Student: The target is a bacterial plasmid stabilization system protein: MYELVWTAGFTRAANKFVDQHRELRTKLAATLRDLENDPFQPHLRYHHLTGKLKVIQAVSITHSYRITLTVMITDKEIILLDIGGHGDVYR

The starting nanobody, numbered sequentially along its chain, is: QLQLVESGGGLVQAGGSMRLSCAASGSIRSYYMGWHRQAPGKQRELVAAIYGDSTKYDDSVKGRFTISRDNTKNTVYLQMNSLKVEDTAVYYCARSFFFDGDPDYWGQGTQVTVSS

The two are predicted to dock like this:
């Protein structure tokens, strides 16, 4: 079971996201619970970002929204980085 | 799966005190932890919540109940003082990602009965 580490940036992004998308609060919570259990589950669509961001991974909340993160397999930790729409979390 | 196990409930006379414990099988450090209660015929209601150093209480228990946590033992406590008959309920420990969000894990509950 992985421990989620909330960065200050992720905390702000998650609060903004649920304020802007109140209907998706349950899906975000379910996604976070799925990450704790196993970040590599097929429905999460875990993958490395490309280009200059390839050291960062992403999982899907919905078709339209993703979480960026780093999985620390040895420490059993997931560093939560950001939430955004497809393309927006690429900066 | 995370497991939450409540203990410390029982029978107590009005005006008495009781301490509930909730042992978690995993880390609670990054989550909202809360105590809820359900009296017979009523809906389950939030009694107290803790996140980091911040605490919140239902008005009916403010000044009488204290929520606390021990992150090294993954345990949440509810100290209940000046108990009243209307505090009689099943008390549930719960975990949430958001303060006012639905909990994603619940304990089995512990009965608290306050007699006059």
């Amino acid at each position: 079971m992985y421990e989620l580490v909330w960065t200050a940036g992720f905390t702000r992004a998650a609060n903004k996201f649920v304020d802007q998308h109140r209907e998706l609060r349950t899906k975000l919570a379910a996604t976070l619970r799925d990450l704790e259990n196993d970040p590599f589950q097929p429905h999460l669509r875990y993958h490395h970002l490309t280009g200059k961001l390839k050291v960062i991974q992403a999982v899907s909340i919905t078709h339209s929204y993703r979480i960026t993160l780093t999985v620390m397999i040895t420490d059993k930790e997931i560093i939560l980085l950001d939430i955004g729409g497809h393309g927006d979390v690429y900066r | 799966q995370l497991q939450l196990v409540e203990s410390g409930g029982g029978l107590v006379q009005a005006g008495g005190s009781m301490r509930l414990s909730c042992a978690a099988s995993g880390s609670i450090r990054s989550y909202y932890m809360g105590w809820h209660r359900q009296a017979p015929g009523k809906q389950r209601e939030l009694v107290a919540a803790i996140y980091g150093d911040s605490t919140k209480y239902d008005d009916s228990v403010k000044g009488r109940f204290t929520i606390s946590r021990d992150n090294t033992k993954n345990t949440v406590y509810l100290q209940m003082n000046s108990l009243k008959v209307e505090d009689t309920a099943v008390y549930y420990c719960a975990r949430s990602f958001f303060f006012d969000g639905d909990p994603d894990y619940w304990g089995q509950g512990t009965q608290v009965t306050v007699s006059s």

Tutor: Every structure here, and every gain, loss or tie, is computed rather than measured.

Student: In the binder's CDR3, F98 rests against target V18, R25, L28 and A29, and D104 lies near target E36. For binding, is F98Y with D104M an upgrade or a downgrade?

Tutor: A predicted upgrade, so it becomes the baseline. The pose shifts: Y98 meets target W6 and hydrogen-bonds to N15, while M104 lies against target R33. Salt bridges to target E3 and R25 are lost. The new hydrogen bonds and the removal of a negative charge beside E36 may both help.

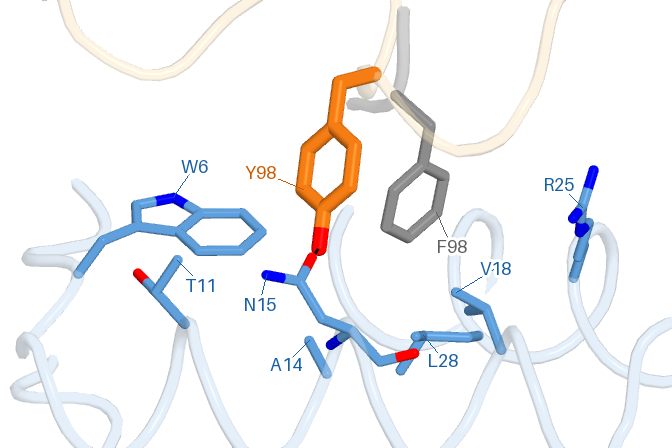
F98Y near target W6, N15 and V18, with the old side chain gray, the new one orange and target residues blue. In every panel, a dashed line is a polar contact in that particular model; the text counts only contacts that most of the models share.

Student: Binder S27 touches target E3, and binder M104 touches target R33. How would affinity compare with S27Q and M104F?

Tutor: Predicted affinity is roughly unchanged, so the baseline stays. Both new residues keep the same partners, suggesting that the extra bulk adds little.

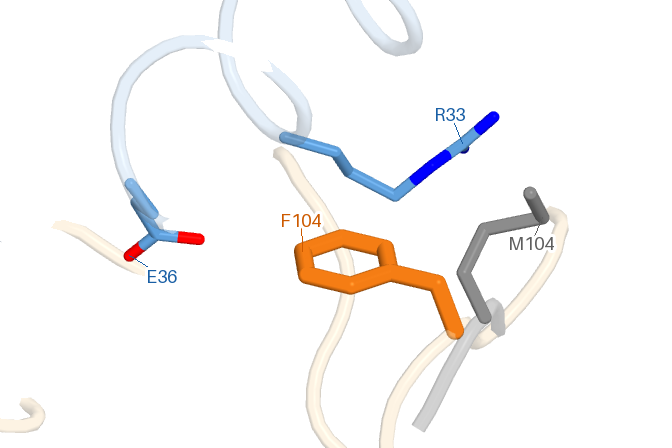
M104F beside target R33 and E36.

Student: Binder S30 touches target W6, binder Y51 has no steady contact, and binder F97 covers target W6, A29 and L32. Does the S30G, Y51L, F97Y variant lose affinity?

Tutor: No, it is predicted to gain, and becomes the baseline. Y97 keeps the ring's contacts and adds hydrogen bonds to target E36 and the R33 backbone. G30 and L51 make no lasting contact. The added hydroxyl is a plausible cause, though three replacements arrive together.

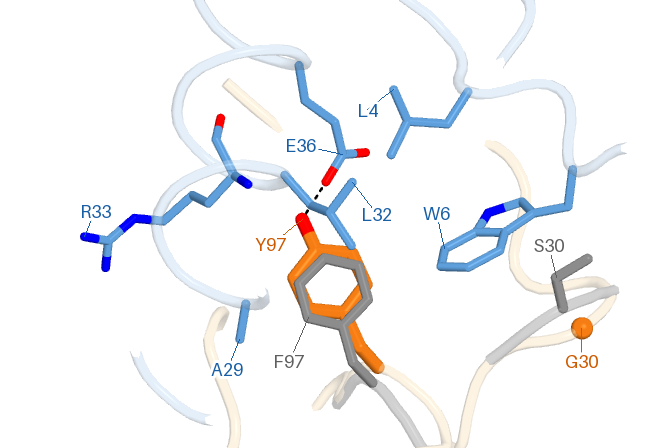
F97Y and S30G with target W6, L32, R33 and E36.

Student: Binder G26 grazes target E3, and binder R95 forms a salt bridge with target E36. Is the G26H, R95A variant a better binder than the baseline?

Tutor: No, it is predicted to be far poorer, with no reliable placement on the target. Losing the salt bridge is a likely cost, although histidine might also strain the loop where glycine fits.

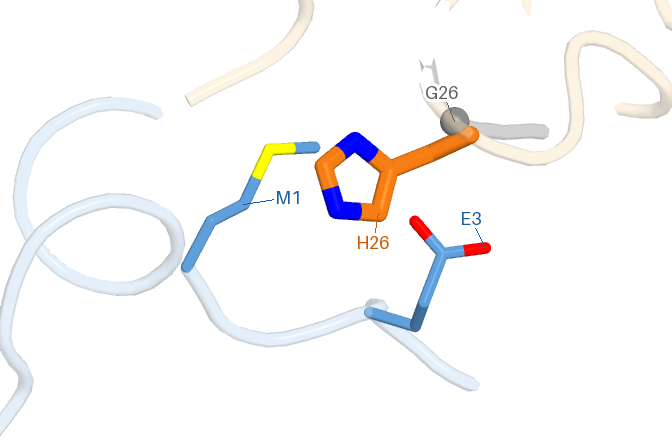
G26H, placed on the baseline pose, near target M1 and E3.

Student: Y32, in the binder's CDR1, has no steady target contact. Is Y32R a poorer binder?

Tutor: No, it is modelled as a better one and is carried forward. R32 has no consistent partner either, so the contacts do not explain the gain.

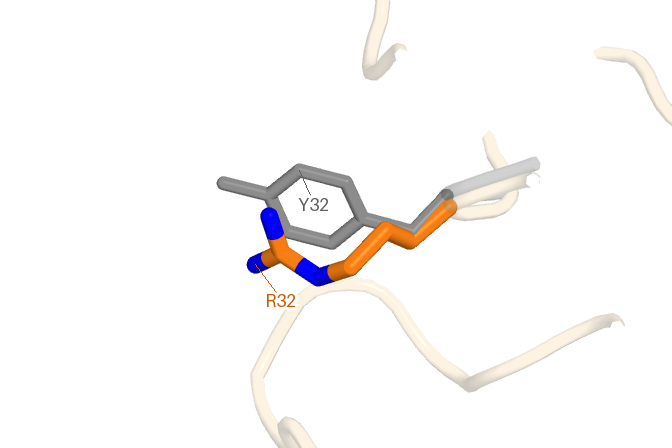
Y32R, with no target residue close enough to draw.

Student: Binder S54 has no regular partner, while binder Y98 touches target W6 and hydrogen-bonds to N15. Is S54L with Y98W an upgrade or a downgrade?

Tutor: A predicted downgrade. W98 keeps those interactions and reaches target T11 and A14, while L54 finds no partner. However, hydrogen bonds from binder Y31 to target W6 and binder Y105 to target E36 disappear. The larger ring may push its neighbours out of position.

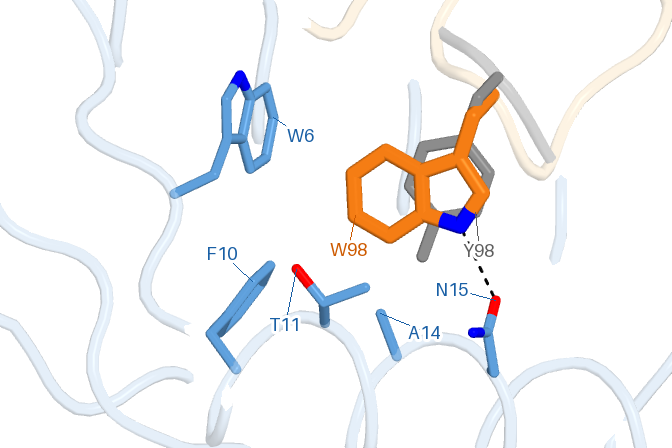
Y98W among target W6, T11, A14 and N15.

Student: Binder Y97 hydrogen-bonds to target R33 and E36, Y98 to target N15, and M104 touches target A29 and R33. How would affinity compare with Y97F, Y98F and M104E?

Tutor: It is expected to be much lower. Both rings lose their hydrogen bonds. F98 moves to target V18, R25 and L28, which binder F99 gives up, and E104 forms a salt bridge with target R25. The hydroxyls may hold the loop in register, and the new charge pair apparently cannot compensate.

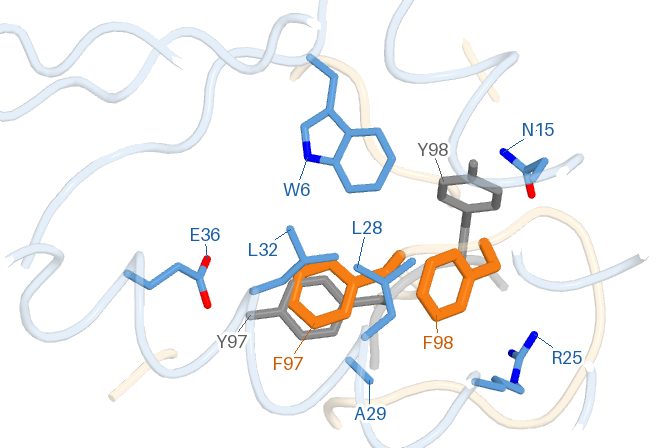
Y97F and Y98F with target W6, N15, L28 and E36.

Student: Binder Y31 hydrogen-bonds to target W6, and Y97 to target R33 and E36. Does Y31P with Y97F lose affinity?

Tutor: Yes, the predicted loss is large, and no dependable pose emerges. Neither new side chain can form those hydrogen bonds, and proline may also distort CDR1.

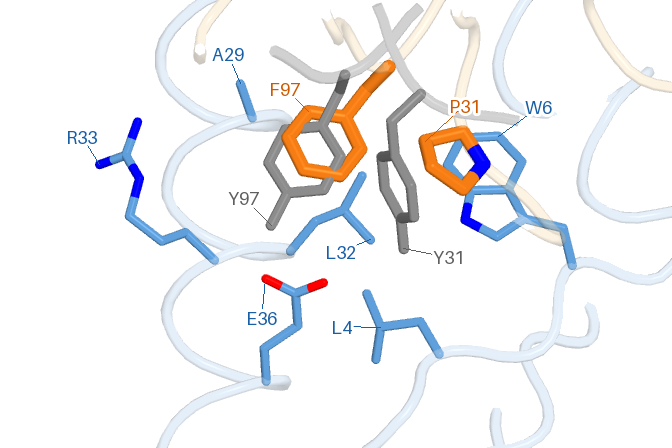
Y97F and Y31P near target W6, R33 and E36.

Student: Besides its hydrogen bonds, binder Y97 presses against target W6, A29, L32 and R33. Is Y97Q alone a better binder?

Tutor: No, it is computed to be far poorer, and its placement is uncertain. Glutamine can still hydrogen-bond, so this single replacement suggests that the ring's surface and reach matter.

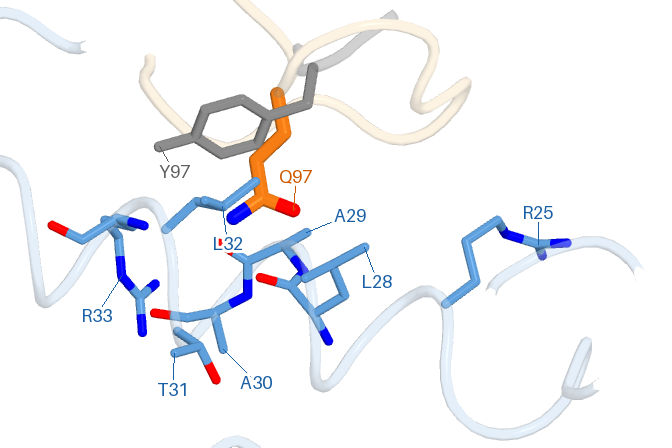
Y97Q, placed on the baseline pose, near target A29, L32 and R33.

Student: Binder F99 sits among target V18, R25, L28, A29 and L32. Binder Y105 touches target R33 and hydrogen-bonds to E36. Is F99Y with Y105F a poorer binder?

Tutor: Yes, far poorer in the prediction, with no trustworthy pose. It puts a hydroxyl into a mostly nonpolar patch and removes one beside an acid. Either could be costly.

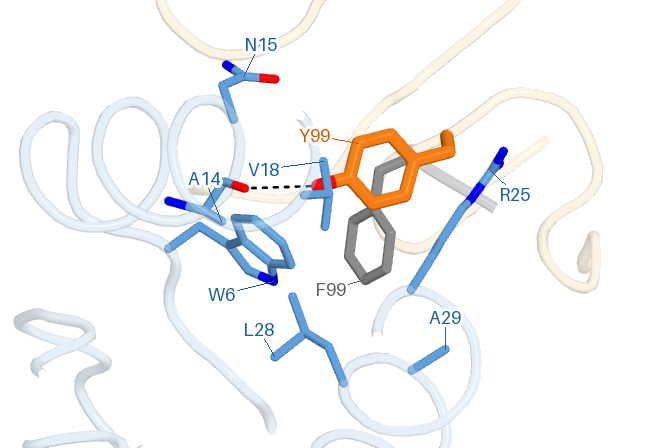
F99Y among target V18, R25, L28 and A29.

Student: Binder Y97 and Y105 both touch target R33 and hydrogen-bond to E36. Is Y97I with Y105D an upgrade or a downgrade?

Tutor: A steep predicted downgrade, leaving the pose unresolved. Isoleucine lacks the flat ring and hydroxyl, and aspartate may repel target E36.

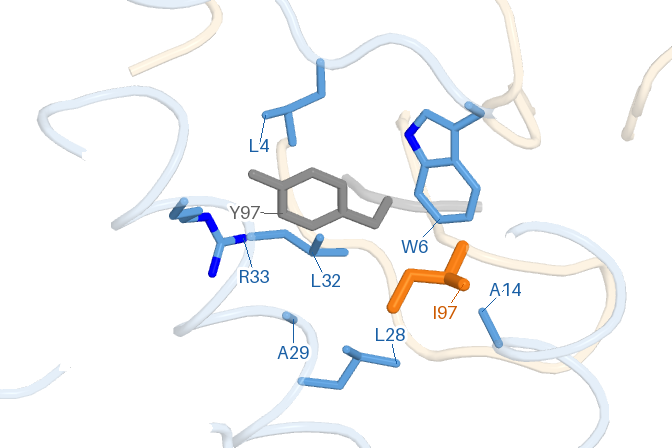
Y97I near target W6, A29, L32 and R33.

Student: Binder T55, in CDR2, has no steady contact. In the current baseline, binder D100 touches target A29 and forms a salt bridge with R25. How would affinity compare with T55P and D100T?

Tutor: Predicted affinity is higher, and this becomes the baseline. T100 only brushes target A29, and P55 has no partner, so the contacts offer no clear explanation. Proline might stiffen CDR2, and the salt bridge appears dispensable.

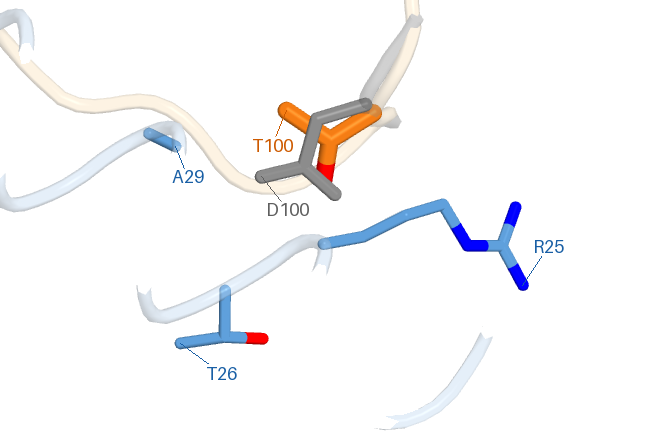
D100T beside target R25, T26 and A29.

Student: Binder Y31 hydrogen-bonds to target W6, Y98 to target N15, and M104 rests on target A29 and R33. Does the Y31E, Y98M, M104L variant lose affinity?

Tutor: Yes, the computed loss is large, with no convincing placement. Removing two tyrosines around target W6 probably hurts, though leucine's share cannot be separated.

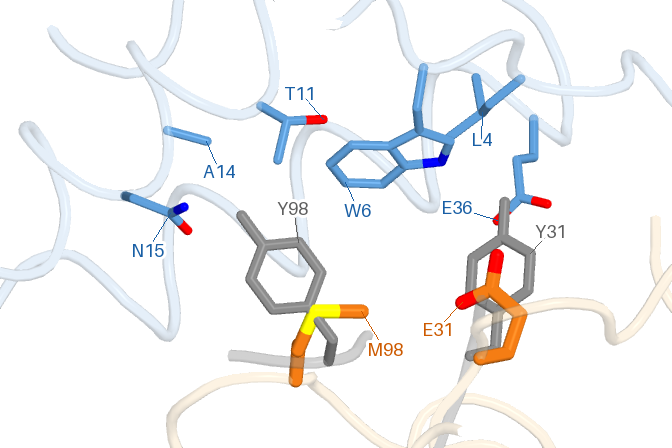
Y98M and Y31E, placed on the baseline pose, near target W6 and N15.

Student: Binder Y97 spans target W6 to E36, and binder F99 covers the patch around target V18 and L28. Is Y97R with F99E a better binder?

Tutor: No, it is predicted to be much poorer, without a reliable pose. Burying charged groups against largely nonpolar surface would cost them their contact with water, which may explain it.

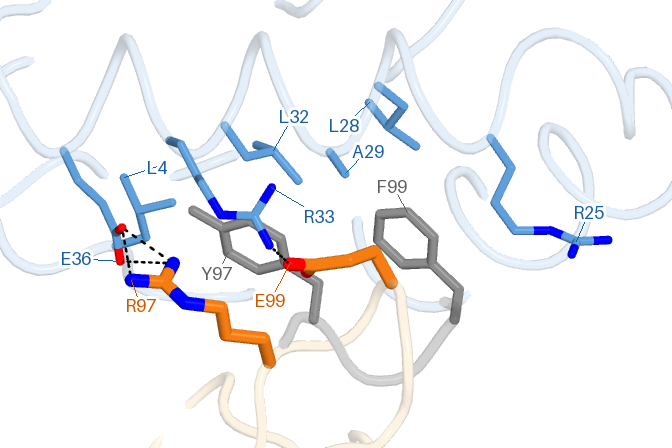
Y97R and F99E with target R25, L28, L32 and E36.

Student: Binder Y98 still lies against target W6 and hydrogen-bonds to N15. Is Y98V a poorer binder?

Tutor: Yes, by a wide predicted margin. V98 only skims target W6, T11 and N15, and binder Y97 loses its hydrogen bond to the target's L32 backbone. Valine seems too short to fill the site, and its side chain cannot hydrogen-bond.

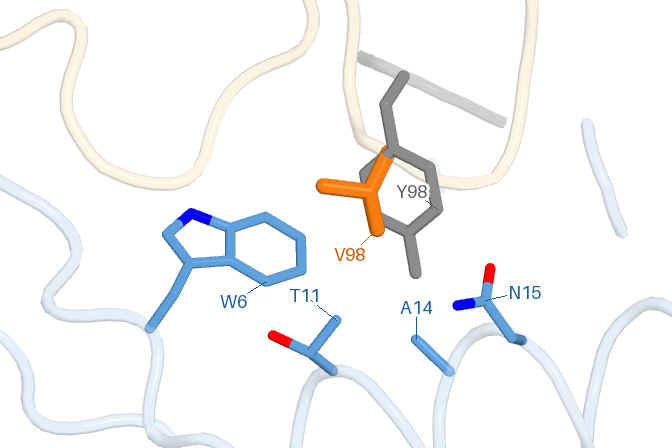
Y98V facing target W6, T11, A14 and N15.

Student: Binder S27 now grazes target E3, while binder Y98 engages target W6 and N15. Is S27T with Y98R an upgrade or a downgrade?

Tutor: A large predicted downgrade. T27 settles against target E3, but R98 loses both partners and only brushes target T11. A long polar side chain appears to be no substitute for the ring.

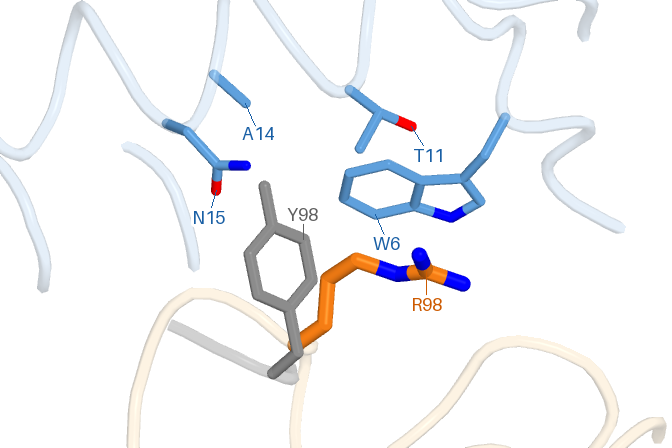
Y98R near target W6, T11, A14 and N15.

Student: Binder Y97 contacts target W6, A29, L32, R33 and E36, while binder T100 and D102 lightly touch target A29 and T26, respectively. How would affinity compare with Y97N, T100F and D102H?

Tutor: It is expected to be far lower, and the pose is uncertain. As with glutamine, losing the ring at 97 could be enough, though the other replacements may contribute.

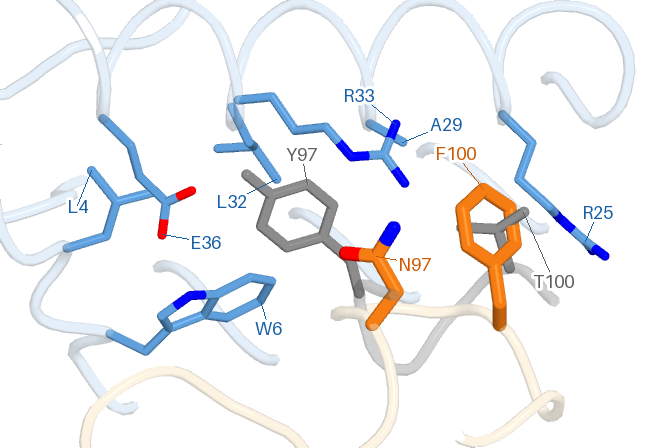
Y97N and T100F with target W6, R25, A29 and E36.

Student: Which design comes out best overall?

Tutor: The one carrying S30G, Y32R, Y51L, T55P, F97Y, F98Y, D100T and D104M, predicted to bind far better than the start: QLQLVESGGGLVQAGGSMRLSCAASGSIRGYRMGWHRQAPGKQRELVAAILGDSPKYDDSVKGRFTISRDNTKNTVYLQMNSLKVEDTAVYYCARSYYFTGDPMYWGQGTQVTVSS

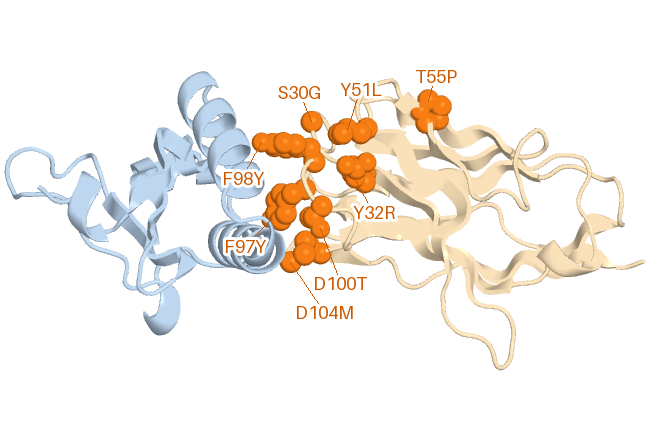
The final complex, with the target pale blue, the binder pale orange and side chains that differ from the start as orange spheres.

Student: What does this target want from a binder?

Tutor: The predictions favor three neighbouring aromatic residues in CDR3. Tyrosine at 97 covers target W6, A29 and L32 while hydrogen-bonding to E36 and the helix backbone. Tyrosine at 98 joins target W6 and N15. Phenylalanine at 99 fills the mostly nonpolar patch around target V18 and L28.

Around that core, they favor binder R95 and Y105 as partners for target E36, binder Y31 for target W6, and an uncharged residue such as methionine at 104 against target R33. The evidence is firmest at 97 and 98, where single replacements isolate the effect.

They argue against small or charged residues at 97 and 98. More tentatively, they disfavor stripping the hydrogen-bonding hydroxyls, enlarging 98 to tryptophan, adding polarity at 99 or placing an acid beside target E36.